Researcher: The target is a CheW-like domain-containing protein from unclassified Candidatus Rokubacteria, possibly just one domain of it. Its site is a largely nonpolar surface of loops, strands and a helix, and the design is a helical minibinder of 94 residues.

Target sequence: MSATATVVNTAVLETLVGLRVCIFTVGAEPFAFDLRRVREVVMLDELTSVPAAPPQIVGVANLRGDVLPIVDPGRLLGAAVRRTGRRRRALVVAGAGAHVGLLIDDVIGLETFDDVLEIGDASHQPYVACALGRLRRSDGFVTLLDADKVVATLRHREA

Starting binder: MTKEQKQFRKDFKEGLQQFIKDMEKWYLENKDKISLDDFEEYQDDLWAKLPSYTAAVFHFILGLTKEQGKELVKDVIADEKPKYKKVIKKLRAQ

Predicted starting complex, target first:
């Protein structure tokens, strides 16, 4: 089977199955990205600080020879819960022409959804501009984020 | 260079200058826990990696390629590197 044929078969399968997402938490709130934008989840042992990095850049990590910035989503999604002795987690996300490690609390899992609902009454949250909508789960809603908009928003420093 | 790139270079230069002051202060506060030789080795390793670390940050912030990011700060790192070496030499003379 050629690489071209494999890619076509993959695209058809995803259409038939619906929207596949990775669900994760920042603080107590659940969020999701399209699974195609999620490279991996990494456990961070140590971060190297970079002089003069903007404040949302908490450091860099070397992942198999690739140096990756680690970003705190705090201004946008909320701050991840910091606990003494707990390894920090990052979700490696592709968006806006870059790969970044996004600090998170936990990965809930992978799920498939058929519908994306309007964002509703969350209009006052800072992440609304980056939201594609929300996903209905049995225990509540999960905000579906646009990875390009999230990465682009976190790229900019606020005065 | 664009106006934005000029500002990042300026901020980075000032940040390196402050980092050098902070490293000297940190050593003086911790010299009973680490030898100057070990401290210098850590600093030499960090400064060798600064171009790649900075490039990754500026790739994210400015959309530059890693090579463009390294080039943007190459002169600044080269200008500031002797200054941390001078601090190490000063500490060794004490």
């Amino acid at each position: 089977m050629s690489a071209t044929a494999t890619v076509v078969n993959t695209a058809v399968l995803e259409t038939l199955v619906g929207l596949r997402v990775c669900i994760f938490t920042v603080g107590a709130e659940p969020f999701a990205f399209d699974l195609r934008r999620v490279r991996e989840v990494v456990m961070l042992d140590e971060l190297t600080s970079v002089p003069a990095a903007p404040p949302q850049i908490v450091g860099v990590a070397n992942l198999r020879g690739d140096v990756l910035p680690i970003v705190d989503p705090g201004r946008l999604l909320g701050a991840a819960v910091r606990r003494t002795g707990r390894r920090r987690r990052a979700l490696v996300v592709a968006g806006a022409g870059a790969h970044v490690g996004l600090l998170i609390d936990d990965v809930i899992g992978l799920e498939t959804f058929d519908d994306v609902l309007e964002i509703g009454d969350a209009s006052h949250q800072p992440y609304v501009a980056c939201a594609l909508g929300r996903l209905r789960r049995s225990d509540g809603f999960v905000t579906l984020l646009d990875a390009d908009k999230v990465v682009a928003t976190l790229r900019h420093r606020e005065a | 260079m664009t106006k934005e790139q000029k500002q990042f270079r300026k901020d980075f230069k000032e940040g390196l200058q402050q980092f050098i002051k902070d490293m000297e202060k940190w050593y003086l506060e911790n010299k009973d826990k680490i030898s100057l030789d070990d401290f210098e080795e850590y600093q030499d390793d960090l400064w060798a990696k600064l171009p790649s670390y900075t490039a990754a940050v500026f790739h994210f912030i400015l959309g530059l390629t890693k090579e463009q990011g390294k080039e943007l700060v190459k002169d600044v790192i080269a200008d500031e590197k002797p200054k941390y070496k001078k601090v190490i030499k000063k500490l060794r003379a004490q």

How do they meet?

Modeller: All structures and binding changes here come from prediction, with no laboratory measurement. The binder's first helix lies against the target loop from P51 to P54, while its second covers target residues including V50, I57, V67 and P69. Each step is compared with the reference, meaning the best design so far.

Researcher: How does F12Y in the binder compare with the start?

Modeller: It probably outperforms it, and becomes the reference. In the first helix, F12 rests against target A52, whereas Y12 reaches both P51 and A52. Aromatic rings pair well with proline, so fuller coverage of this loop may explain the gain.

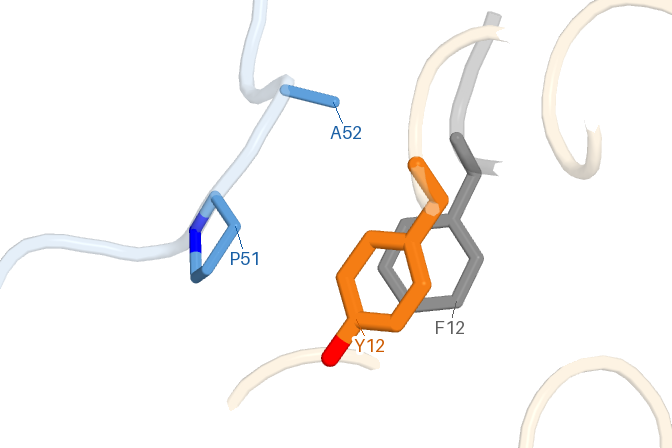
Binder mutation F12Y, with the old side chain in gray, the new one in orange, and target P51 and A52 in blue. In every panel, a dashed line is a polar contact in that particular model; the discussion ignores those that don't recur across predictions.

Researcher: If we swap in L16R, does the binder hold on any differently?

Modeller: Yes, it is predicted to hold far less well, so leucine stays. L16, in the first helix, sits against target P51, and with arginine the binder cannot be placed reliably. A long, charged side chain presumably suits that nonpolar ring poorly.

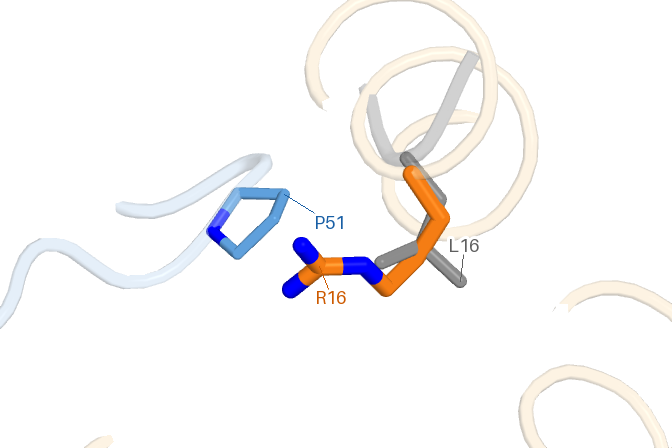
Binder mutation L16R beside target P51.

Researcher: Where does E14K stand relative to the reference?

Modeller: About level in predicted binding, so it is not kept. Neither side chain at this first-helix position keeps in contact with the target. Binder T54 gains a contact with target V50, without evident benefit.

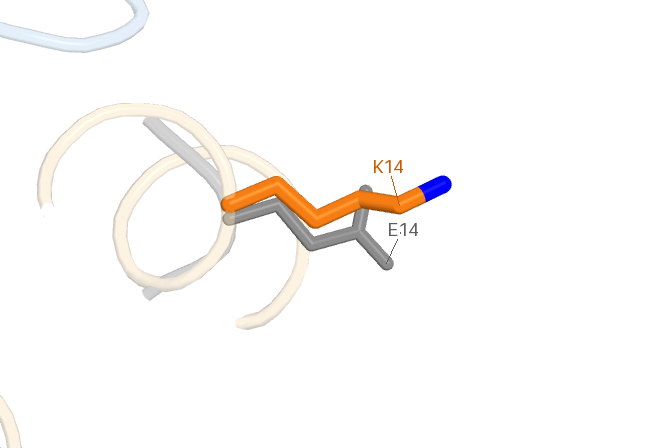
Binder mutation E14K, with no target residue near enough to draw.

Researcher: Is K66M tolerated without loss of affinity?

Modeller: Yes, with predicted affinity essentially unchanged, and the reference keeps K66. This third-helix lysine forms a salt bridge with target D66 in the starting model, but has no lasting contact in the current reference, and neither does methionine. Binder L50 also loses touch with target P51, at no apparent cost.

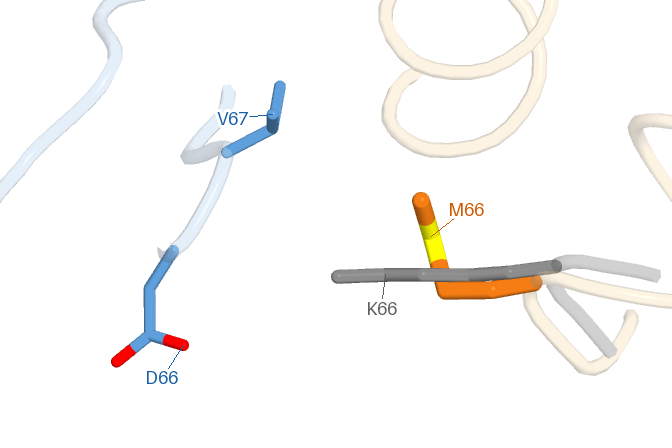
Binder mutation K66M with target D66 and V67.

Researcher: Does A56L raise binding?

Modeller: No, it lowers predicted binding, so alanine stays. In the second helix, A56 touches target V67, while leucine also reaches target V60, L68 and P69. Elsewhere, binder F8 picks up target R157, and binder F60 picks up target A98. These added contacts do not explain the decline, though the larger side chain may disturb how the helix sits.

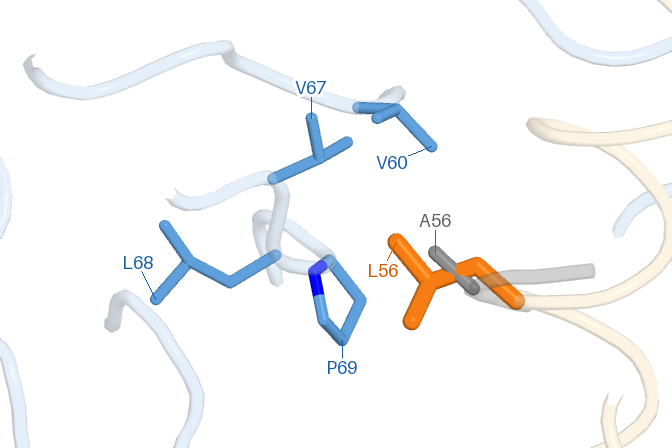
Binder mutation A56L with target V60, V67, L68 and P69.

Researcher: Evaluate G15F against the reference.

Modeller: It probably underperforms by a wide margin, and is dropped. G15, in the first helix, only grazes target P51 and A52, and phenylalanine leaves the binder without a dependable modelled position. The helix may pass too close to the loop to fit a ring here.

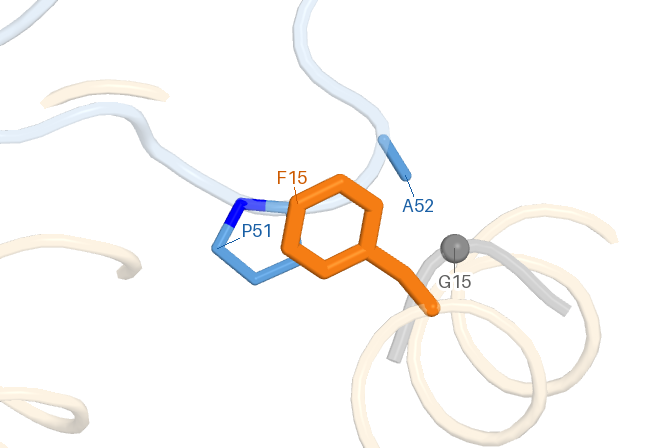
Binder mutation G15F with target P51 and A52.

Researcher: Does K66N change the binder's hold?

Modeller: Not really; the predicted hold is much as before, and lysine stays. Neither lysine nor asparagine engages the target consistently. Together with the methionine result, this suggests that the position contributes little.

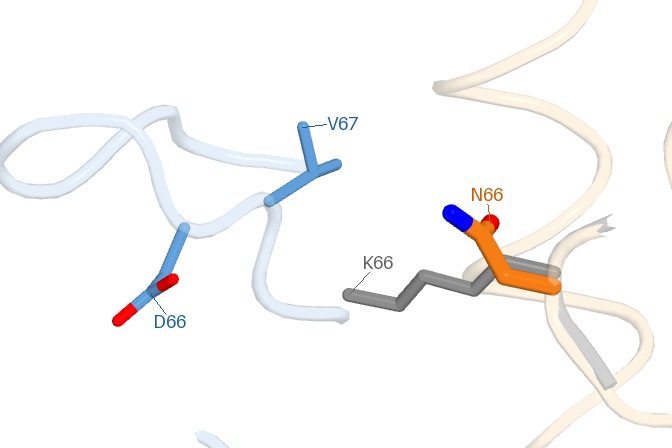
Binder mutation K66N with target D66 and V67.

Researcher: Where does F60V place the binder?

Modeller: Far ahead in predicted binding, making it the new reference. In the second helix, F60 contacts target I57, P69, V71, V100, V151, L154 and R155. Valine nestles against just P69, V100 and L154, and keeps the backbone hydrogen bond to R155. Meanwhile, binder E4 and F8 reach target H156 and binder A56 reaches target P69, although binder F19 and L50 leave target P51. A compact, branched side chain may let the helix settle better into this hydrophobic patch.

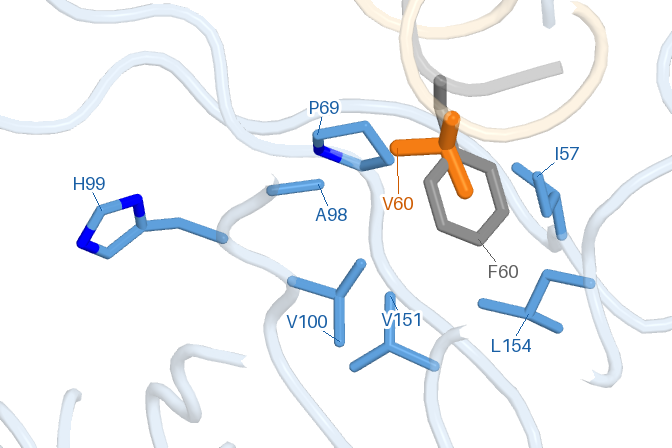
Binder mutation F60V with target I57, P69, A98, H99, V100, V151 and L154.

Researcher: Does the binder tolerate V60M without losing affinity?

Modeller: No, computed affinity falls sharply, so valine stays. Methionine retains valine's contacts and adds target I57 and V71. However, binder E4 and F8 lose target H156, F8 meets target P54 instead, and binder A56 loses target P69. This undoes gains that came with valine, suggesting again that extra bulk shifts the binder.

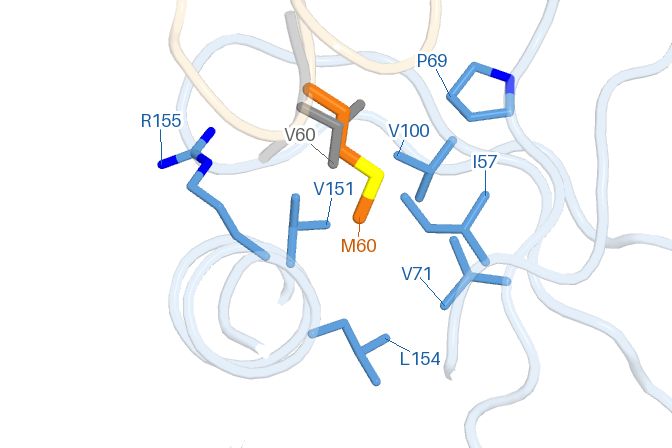
Binder mutation V60M with target I57, P69, V71, V100, V151, L154 and R155.

Researcher: Say whether H59M raises binding.

Modeller: It doesn't; modelled binding drops, and histidine is retained. From the second helix, H59 hydrogen-bonds to the backbone of target G97 and leans on A98. Methionine merely brushes target R155, and binder V57 loses its contact with target A53. Methionine cannot replace that hydrogen bond, which plausibly accounts for the loss.

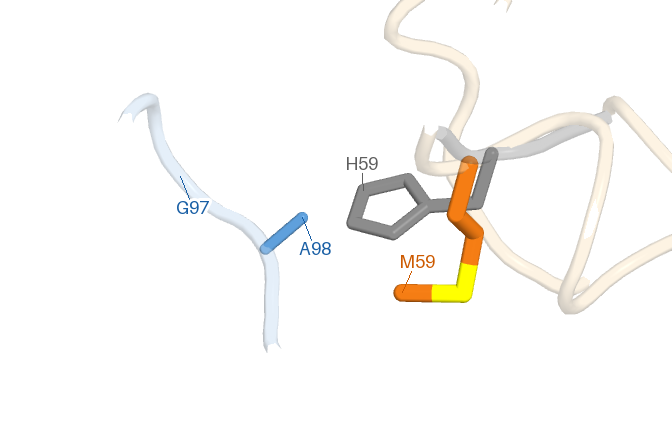
Binder mutation H59M with target G97 and A98.

Researcher: How does Y12F perform against the reference?

Modeller: It probably underperforms, so tyrosine carries forward. Y12 covers target P51 and A52, while phenylalanine now touches only P51. This agrees with the first step: tyrosine seems better at spanning both loop residues, though no hydrogen bond to the target appears for its hydroxyl.

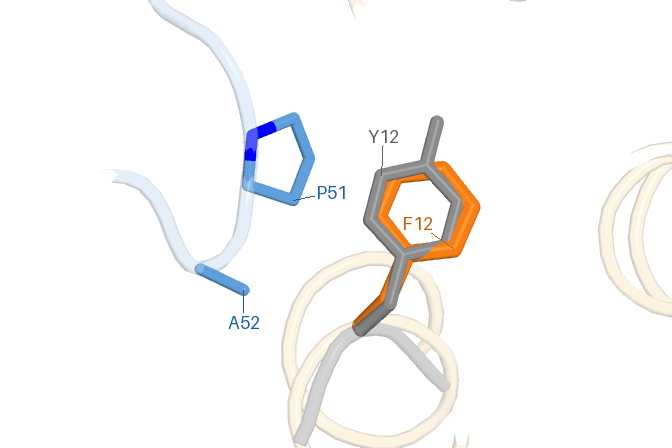
Binder mutation Y12F with target P51 and A52.

Researcher: With G15M swapped in, is the hold any different?

Modeller: Yes, it is expected to be much weaker, and glycine stays. G15 now just skims target P51, whereas methionine presses against P51 and A52. As with phenylalanine, the side chain probably takes up room that the loop needs for a close approach.

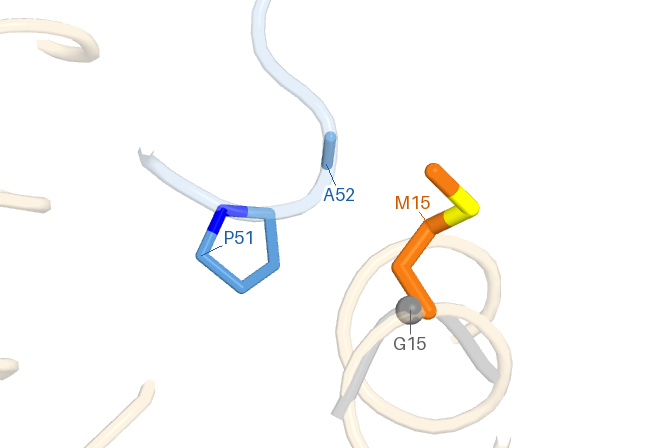
Binder mutation G15M with target P51 and A52.

Researcher: Where does F19M stand?

Modeller: Ahead in predicted binding, so it becomes the reference. F19, in the first helix, no longer has a persistent target contact, and methionine only lightly meets target P51. A flexible side chain may fit the interface edge better, but so faint a contact explains little.

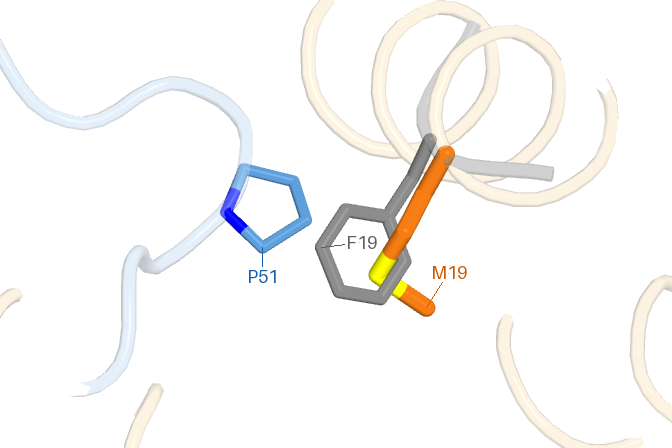
Binder mutation F19M with target P51.

Researcher: Is F58L tolerated without loss of affinity?

Modeller: Yes, predicted affinity even improves, and leucine joins the reference. Neither residue at this second-helix position makes stable contact with the target, so the contacts leave the gain unexplained. Altered packing within the binder is one possibility.

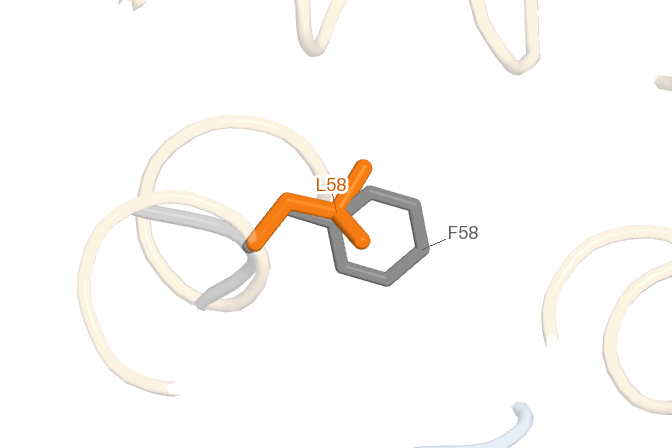
Binder mutation F58L, with no target residue near enough to draw.

Researcher: Does V60K in the binder raise binding?

Modeller: No, it greatly lowers predicted binding, and valine stays. Lysine keeps target V100 and L154, loses P69, lies against I57 and R155, and hydrogen-bonds to the backbone of V151. Valine's backbone hydrogen bond to R155 disappears, as do binder H59's contacts with target G97 and A98. Lysine's length and its positive charge, in a hydrophobic patch beside the positive R155, probably both count against it.

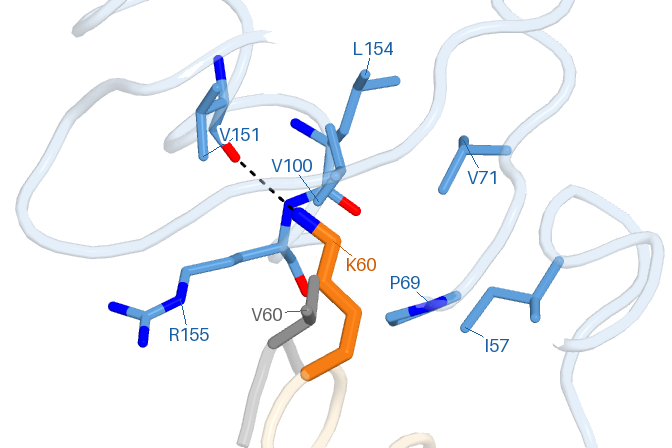
Binder mutation V60K with target I57, P69, V71, V100, V151, L154 and R155.

Researcher: Which design is best overall?

Modeller: The one carrying F12Y, F19M, F58L and F60V. It is predicted to bind far better than the start, with a confidently modelled interface.

Its sequence: MTKEQKQFRKDYKEGLQQMIKDMEKWYLENKDKISLDDFEEYQDDLWAKLPSYTAAVLHVILGLTKEQGKELVKDVIADEKPKYKKVIKKLRAQ

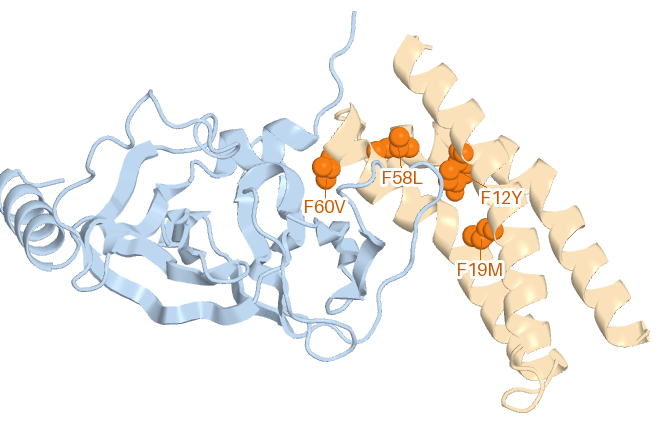
The whole final complex, with the target pale blue, the binder pale orange, and side chains that differ from the start as orange spheres.

Researcher: What does this target want from a binder?

Modeller: The predictions favor a close-fitting, mostly nonpolar face. On the binder's first helix, F8, Y12 and L16 cover target P51 and A52, with tyrosine preferred at 12 and glycine leaving room at 15. Methionine at 19 and leucine at 58 are favored over phenylalanine, for less clear reasons.

On the second helix, binder Y53, T54, V57 and I61 supply contacts, though no step tests alternatives. The predictions favor a small alanine at 56, a hydrogen-bonding histidine at 59 facing target G97, and especially a compact valine at 60 against target P69, V100 and L154. They argue against bulk at binder positions 15, 56 and 60, even when it adds contacts, and against long, positively charged side chains at 16 and 60.